Scientist: The binder covers a largely helical face of a bacterial DM2 domain-containing protein, along with a neighboring loop rich in basic residues. It is an antibody Fv, with heavy and light chains marked H: and L:. Target residues have no prefix, and numbering is sequential along each chain.

The target: MAAKKKSRKSAAKKKGGAKRKPNAAFMKPMQPSAALGAVIGGNPMPRTEVTKKIWGYIKRNGLQDSKNRRMINADDKLKEVFGGKRQVSMFEMTKLVNKHLK

The starting binder: VH: QVQLVQSGAEVKKPGSSVKVSCKASGYSLLQSAINWVRQAPGQGLEYLGIISPLFDFINYNEKFKGRVTITADKSTSTAYMELSSLRSEDTAVYYCARALFSITGDDYGFDVWGQGTMVTVSS VL: DVVMTQSPLSLPVTLGQPASISCRSSQSLVYSNGINLLYWFQQRPGQSPRRLIYQASNRSSGVPDRFSGSGSGTDFTLKISRVEAEDVGVYYCMQDLYDPDTFGQGTKLEIK

The two are predicted to dock like this:
Amino acid sequence: MAAKKKSRKSAAKKKGGAKRKPNAAFMKPMQPSAALGAVIGGNPMPRTEVTKKIWGYIKRNGLQDSKNRRMINADDKLKEVFGGKRQVSMFEMTKLVNKHLK
Amino acid sequence: QVQLVQSGAEVKKPGSSVKVSCKASGYSLLQSAINWVRQAPGQGLEYLGIISPLFDFINYNEKFKGRVTITADKSTSTAYMELSSLRSEDTAVYYCARALFSITGDDYGFDVWGQGTMVTVSS
Amino acid sequence: DVVMTQSPLSLPVTLGQPASISCRSSQSLVYSNGINLLYWFQQRPGQSPRRLIYQASNRSSGVPDRFSGSGSGTDFTLKISRVEAEDVGVYYCMQDLYDPDTFGQGTKLEIK
């Protein structure tokens, strides 16, 4: 999906608005590191797309753990992204991948 | 402010199906996975499965595979659990509970629970 | 499935006294980064469960400091340093390392 146009009106349009949509940080295009780019490509993309591409890579390469499908067993490329770890949960993966986005 | 609001109680006949909803408010469903857990009257807790819309990932407790279907609708920020071929032993309170995806090193699952949905299967 | 065994299953306690609940798993819960994937939940009468402790020893936000978790590998403990009336309920441990997630049988804490 192409990057969506952000709602533009930055001038505090929401008076008393504690009801704004949660956390647009997931939608901001981010630049992958070289290590992450080797897995998902080096073009800027939102965190949602990063997550989808990494998960696609994991599925294509059979990297989900057989005893716990929420765990990922890193190949050599993902080990670089995972800071040298051979196994991480999908929740830990999100944090580790964030270190590879700027 | 953050909460998971579930659909109301249901009474069902054996052999039918039930679909329980779990609406996330105060945050985006995309930021979390949703677990489903049940509790028969006077009994302990039993895990059913998990959905992550962000990962396009679903995983079921094998005990229920074939009878349970977990889905989500991103546009309404709502997760669903459907249990088919109901039996009297499926009478329970059904809970949803979130596992938040954090950008910073956070505590993962089951941090917020729905209020529960009583499903009664009368024989 | 990983079996989670709690003891005691019934725990009558005098107000103001300490309480201790044991949880043992049939397999080690040590995750690859040294963290134990063990949770403690409290369920007050008529309410949803509430997470007290995550990763064996970390208190969730808003949980009083009289609650503490400890242990590693297969043996874990939840302690309440001074039981208050609001602590009445059932306490569950849960492992989150192996599919499916599994819970202990529950420990019912009540004031005697």

Colleague: Every structure here is a computed model of the pair, so the outcomes are predictions rather than measurements.

Scientist: What happens on swapping H:phenylalanine 101 to leucine?

Colleague: That design scores below the start. In CDR-H3, H:Phe101 rests against the target's Met90 and Phe91. Leucine keeps only Phe91, and the binder shifts, suggesting that it takes the broad ring to span both hydrophobic residues.

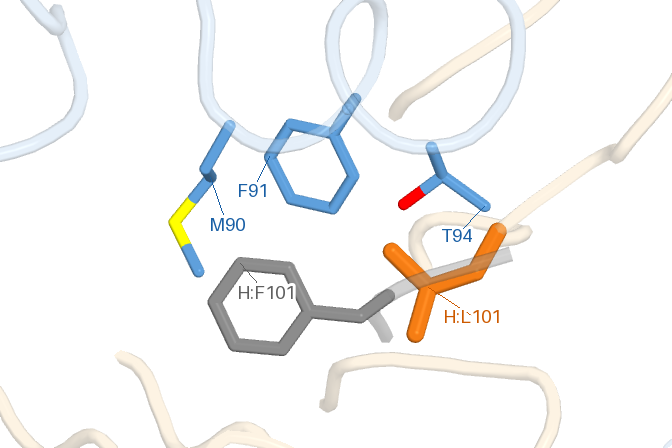
H:phenylalanine 101 to leucine beside Met90, Phe91 and Thr94, with the old side chain gray, the new one orange and target residues blue. The close-ups each come from a single predicted structure, whose polar contacts are dashed; some don't hold up in repeat predictions, and the text doesn't count them.

Scientist: And H:serine 52 to isoleucine, in CDR-H2?

Colleague: It comes out about level with the start. Serine has no stable partner, while isoleucine reaches Met90 in a shifted pose. The added contact brings no net benefit, so serine stays.

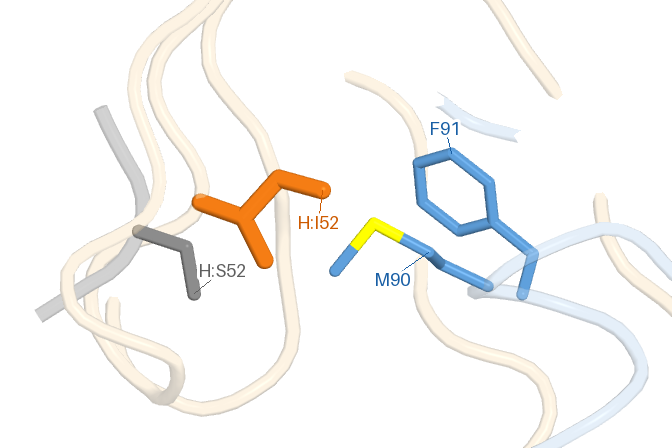
H:serine 52 to isoleucine near Met90 and Phe91.

Scientist: How about H:isoleucine 58 to tryptophan, H:phenylalanine 101 to valine and L:serine 32 to tyrosine together?

Colleague: The combination scores far below the start. Originally, H:Ile58 in CDR-H2 grazes Arg69, and L:Ser32 in CDR-L1 grazes Gln87. The new complex cannot be placed reliably, so its contacts are unknown. Losing the H:Phe101 ring may contribute, but the swaps cannot be separated.

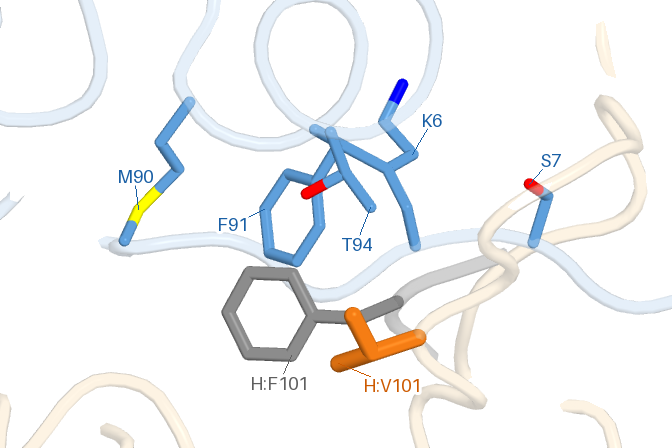
H:phenylalanine 101 to valine with Met90, Phe91 and Thr94.

Scientist: In CDR-L3, what does L:aspartate 99 to leucine do?

Colleague: It roughly ties with the start. Aspartate hydrogen-bonds to the backbones of Lys67 and Arg69, touches Asn68 and forms a salt bridge with Arg70. Leucine only leans on Arg70. As the binder moves, H:Ile50 leaves Arg70, but H:Asp106 pairs with Lys95 and L:Asp96 gains a backbone hydrogen bond with Arg70, perhaps compensating. The swap is not kept.

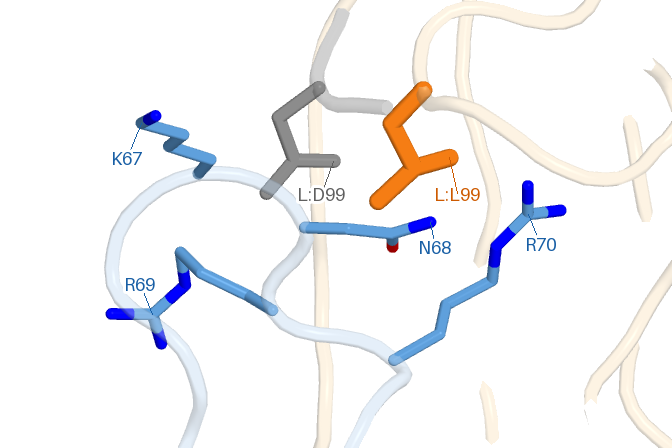
L:aspartate 99 to leucine beside Lys67, Asn68, Arg69 and Arg70.

Scientist: What about combining H:phenylalanine 101 to methionine, H:glycine 105 to isoleucine and L:leucine 97 to valine?

Colleague: This design scores below the start. Beforehand, H:Phe101 covers Met90 and Phe91, H:Gly105 in CDR-H3 skims Lys95, and L:Leu97 in CDR-L3 makes a backbone hydrogen bond with Asn68. Afterward, the pose is too uncertain for contacts to explain the drop.

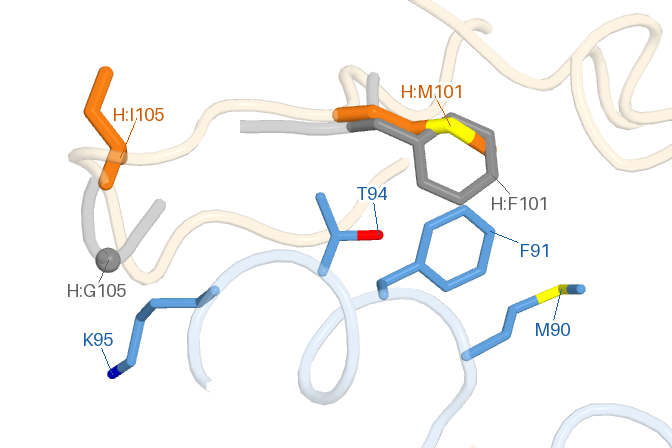
H:phenylalanine 101 to methionine and H:glycine 105 to isoleucine with Met90, Phe91, Thr94 and Lys95.

Scientist: And L:aspartate 101 to tryptophan?

Colleague: It scores about even with the start, which remains the best design so far. This CDR-L3 position trades a salt bridge with Arg70 for packing against it, while the binder shifts and H:Ile50 loses that arginine. Aromatic rings can sit favorably against arginine, which may offset the lost charge pair.

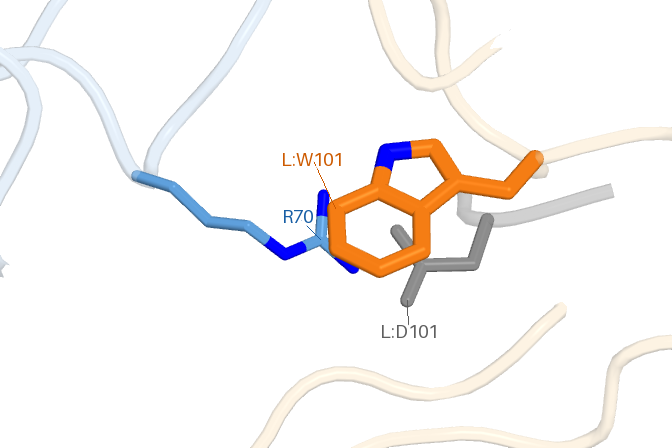
L:aspartate 101 to tryptophan next to Arg70.

Scientist: What does H:glycine 105 to serine give?

Colleague: It scores above the start and becomes the best design so far. Serine, like glycine, only skims Lys95. Elsewhere, H:Asp106 gains a salt bridge with Lys95 and L:Tyr98 meets Lys67, while H:Ile103 leaves Phe26. Being less flexible, serine may steady CDR-H3. The bridge alone is an incomplete explanation, since it also appears with L:Leu99 without a net gain.

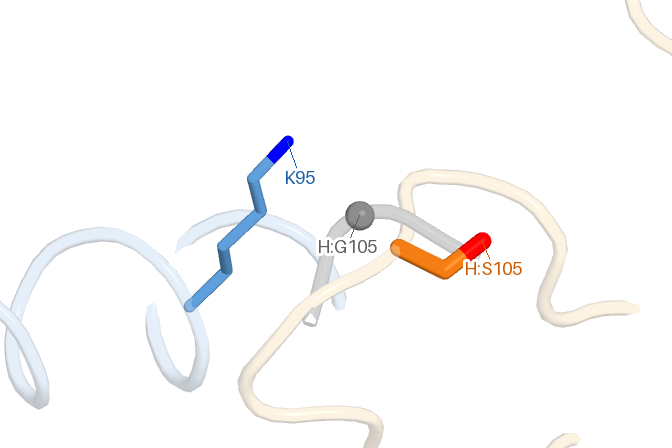
H:glycine 105 to serine near Lys95.

Scientist: At that same position, H:serine 105 to glutamine?

Colleague: Glutamine scores below serine, so serine stays. Both hardly reach Lys95, and those contacts don't explain the difference. The binder does move, so perhaps the loop accommodates a longer side chain poorly.

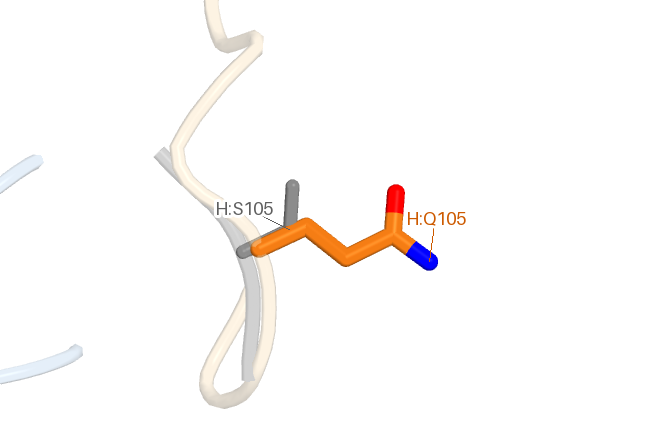
H:serine 105 to glutamine, with the old binder overlaid on the new pose and no target residue near enough to draw.

Scientist: How does L:tyrosine 98 to histidine fare?

Colleague: It scores above the best design so far and is carried forward. This CDR-L3 tyrosine lies against Lys67, whereas the smaller histidine just brushes Asn68 and Arg70. The binder resettles, bringing H:Tyr108 and L:Tyr31 against Glu92, while L:Asp99 loses its bonds to Lys67, Arg69 and Arg70. The benefit may come from that repositioning.

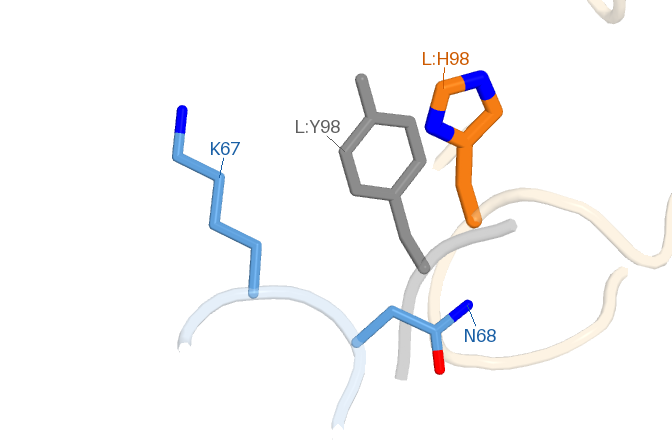
L:tyrosine 98 to histidine beside Lys67 and Asn68.

Scientist: Within CDR-H2, what about H:serine 52 to alanine, H:phenylalanine 55 to isoleucine and H:isoleucine 58 to threonine?

Colleague: Together they score above the best design so far, and all are kept. H:Phe55 contacts Thr51, Trp55, Met90 and Met93. Isoleucine retains only Trp55, and the backbone hydrogen bond moves from Trp55 to Lys59. At positions previously without stable partners, H:Ala52 brushes Met90 and H:Thr58 makes a backbone hydrogen bond with Arg69. In the shifted pose, H:Leu54 gains Lys52, while H:Phe57 loses Trp55 and H:Tyr108 loses Glu92. Smaller side chains may let the loop seat better, but no single swap can take the credit.

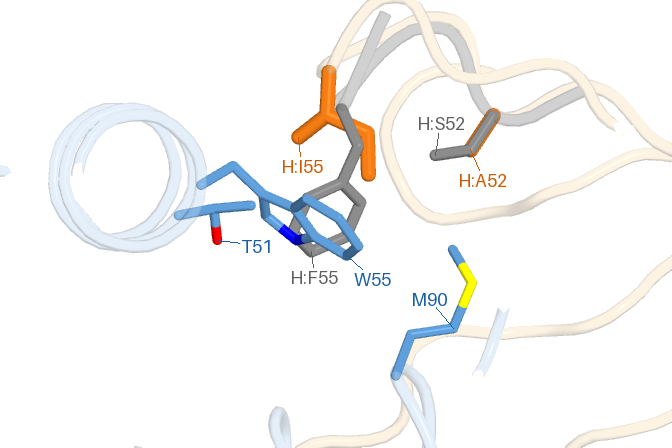
H:phenylalanine 55 to isoleucine and H:serine 52 to alanine near Thr51, Trp55 and Met90, with the old binder overlaid on the new pose.

Scientist: And H:glutamine 31 to tyrosine, H:leucine 100 to tyrosine and H:serine 105 to aspartate?

Colleague: That design scores far below the best so far. In CDR-H1, H:Tyr31 keeps glutamine's contact with Phe26 and adds Thr48. In CDR-H3, H:Tyr100 loses leucine's light touch on Phe91, and H:Asp105 still skims Lys95. H:Phe57 regains Trp55. These modest changes don't explain so large a fall.

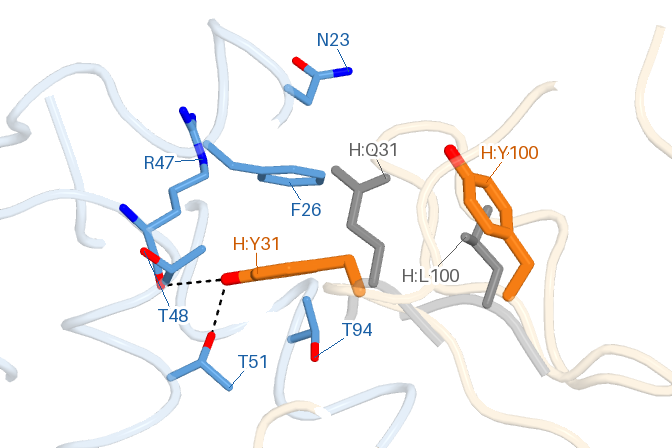
H:glutamine 31 to tyrosine and H:leucine 100 to tyrosine with Phe26, Arg47, Thr48 and Thr94.

Scientist: What comes of H:serine 28 to methionine, in CDR-H1?

Colleague: It about matches the best design so far and is not kept. Serine has no lasting contact in this pose, while methionine reaches Pro22 and Phe26. Perhaps the cost of ordering a flexible side chain cancels the extra packing.

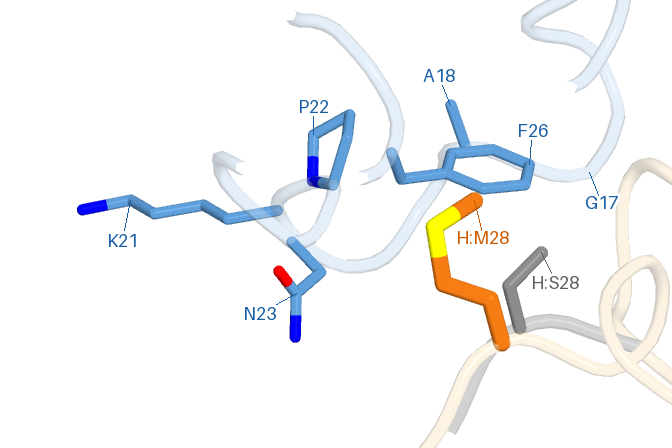
H:serine 28 to methionine near Pro22, Asn23 and Phe26.

Scientist: And L:leucine 97 to tryptophan?

Colleague: The two score about level, and leucine stays. The hydrogen bond with Asn68 survives, as a backbone interaction can when the side chain changes. Tryptophan adds contact with Met71, but H:Ile50 loses Arg70, possibly an even trade.

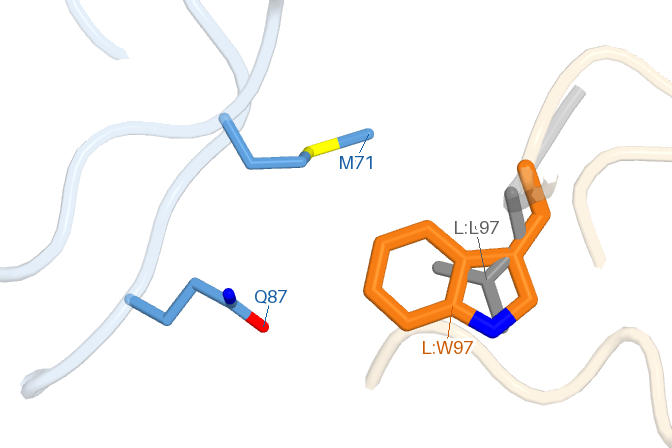
L:leucine 97 to tryptophan beside Met71 and Gln87.

Scientist: What about H:isoleucine 55 to phenylalanine, H:phenylalanine 101 to leucine and H:isoleucine 103 to phenylalanine?

Colleague: They score below the best design so far. The binder shifts, H:Phe55 recovers its earlier contacts, and H:Phe57 regains Trp55. In CDR-H3, H:Phe103 keeps isoleucine's hold on Asn98 and adds Phe26, Arg47 and Thr94. H:Leu101 keeps Phe91 and Thr94 but loses Met90. That leucine is a plausible cause because it is unfavorable alone, though the other swaps may contribute.

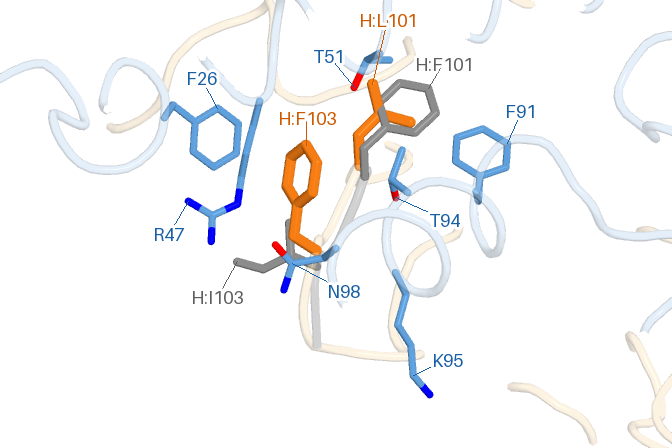
H:isoleucine 103 to phenylalanine and H:phenylalanine 101 to leucine with Phe26, Arg47, Phe91, Thr94 and Asn98.

Scientist: How does H:tyrosine 108 to tryptophan compare?

Colleague: It scores neither clearly above nor below the best design so far. This CDR-H3 tyrosine rests on Phe91, and tryptophan also reaches Ser89 and Glu92 in a shifted pose. Either ring seems sufficient to cover Phe91, and tyrosine stays.

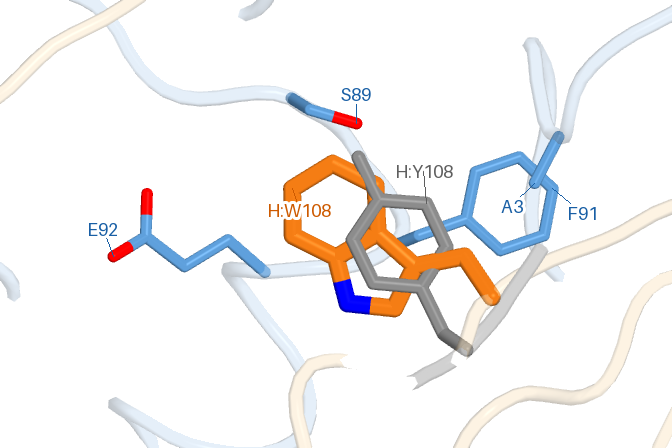
H:tyrosine 108 to tryptophan near Ser89, Phe91 and Glu92.

Scientist: And H:isoleucine 103 to threonine?

Colleague: The result is roughly a tie, so isoleucine remains. Both residues touch Asn98 and make a backbone hydrogen bond with it, although H:Leu54 loses Lys52 after the swap. A fully hydrophobic side chain appears unnecessary here.

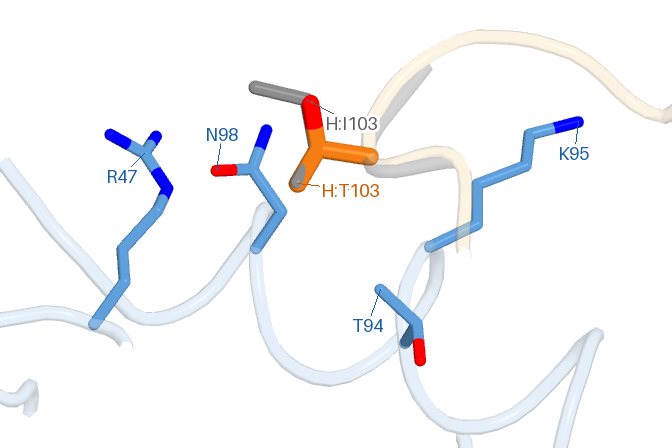
H:isoleucine 103 to threonine with Arg47, Thr94, Lys95 and Asn98.

Scientist: Which design is best overall?

Colleague: The one combining H:serine 52 to alanine, H:phenylalanine 55 to isoleucine, H:isoleucine 58 to threonine, H:glycine 105 to serine and L:tyrosine 98 to histidine. It scores far above the start, with a confidently predicted interface.

Its sequence: VH: QVQLVQSGAEVKKPGSSVKVSCKASGYSLLQSAINWVRQAPGQGLEYLGIIAPLIDFTNYNEKFKGRVTITADKSTSTAYMELSSLRSEDTAVYYCARALFSITSDDYGFDVWGQGTMVTVSS VL: DVVMTQSPLSLPVTLGQPASISCRSSQSLVYSNGINLLYWFQQRPGQSPRRLIYQASNRSSGVPDRFSGSGSGTDFTLKISRVEAEDVGVYYCMQDLHDPDTFGQGTKLEIK

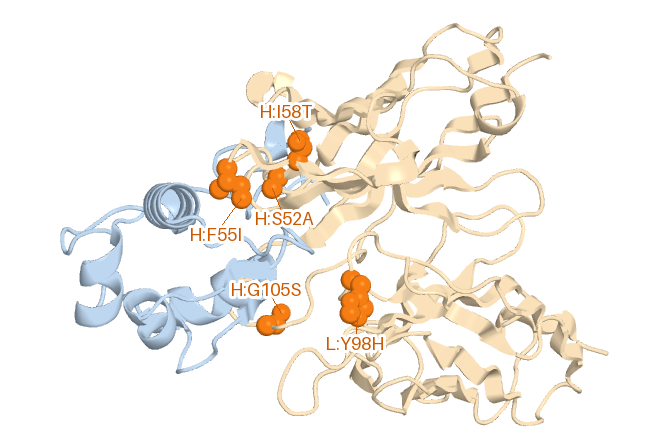
The whole final complex, with the target pale blue, the binder pale orange and side chains that differ from the start as orange spheres.

Scientist: So what does this target want from a binder?

Colleague: The predictions favor hydrophobic cover over Met90 and Phe91, with H:Phe101 spanning both and H:Ala33, H:Ile50, H:Phe57, H:Ala99 and an aromatic residue at H:108 around them. Nearby basic residues meet acidic partners: Arg70 pairs with L:Asp96 and L:Asp101, though tryptophan is tolerated at the latter, and Lys95 pairs with H:Asp106. L:Tyr31 adds packing and hydrogen bonds at Ser89 and Glu92.

They also favor serine at H:105, histidine at L:98, and the compact set of H:Ala52, H:Ile55 and H:Thr58 facing Met90, Trp55 and Arg69. They argue against replacing H:Phe101 with an aliphatic residue or lengthening H:Ser105, although some of that evidence comes from combined swaps. Adding bulk just to touch more of the target, as at H:28, H:52, H:108 or L:97, brings no clear gain in predicted binding.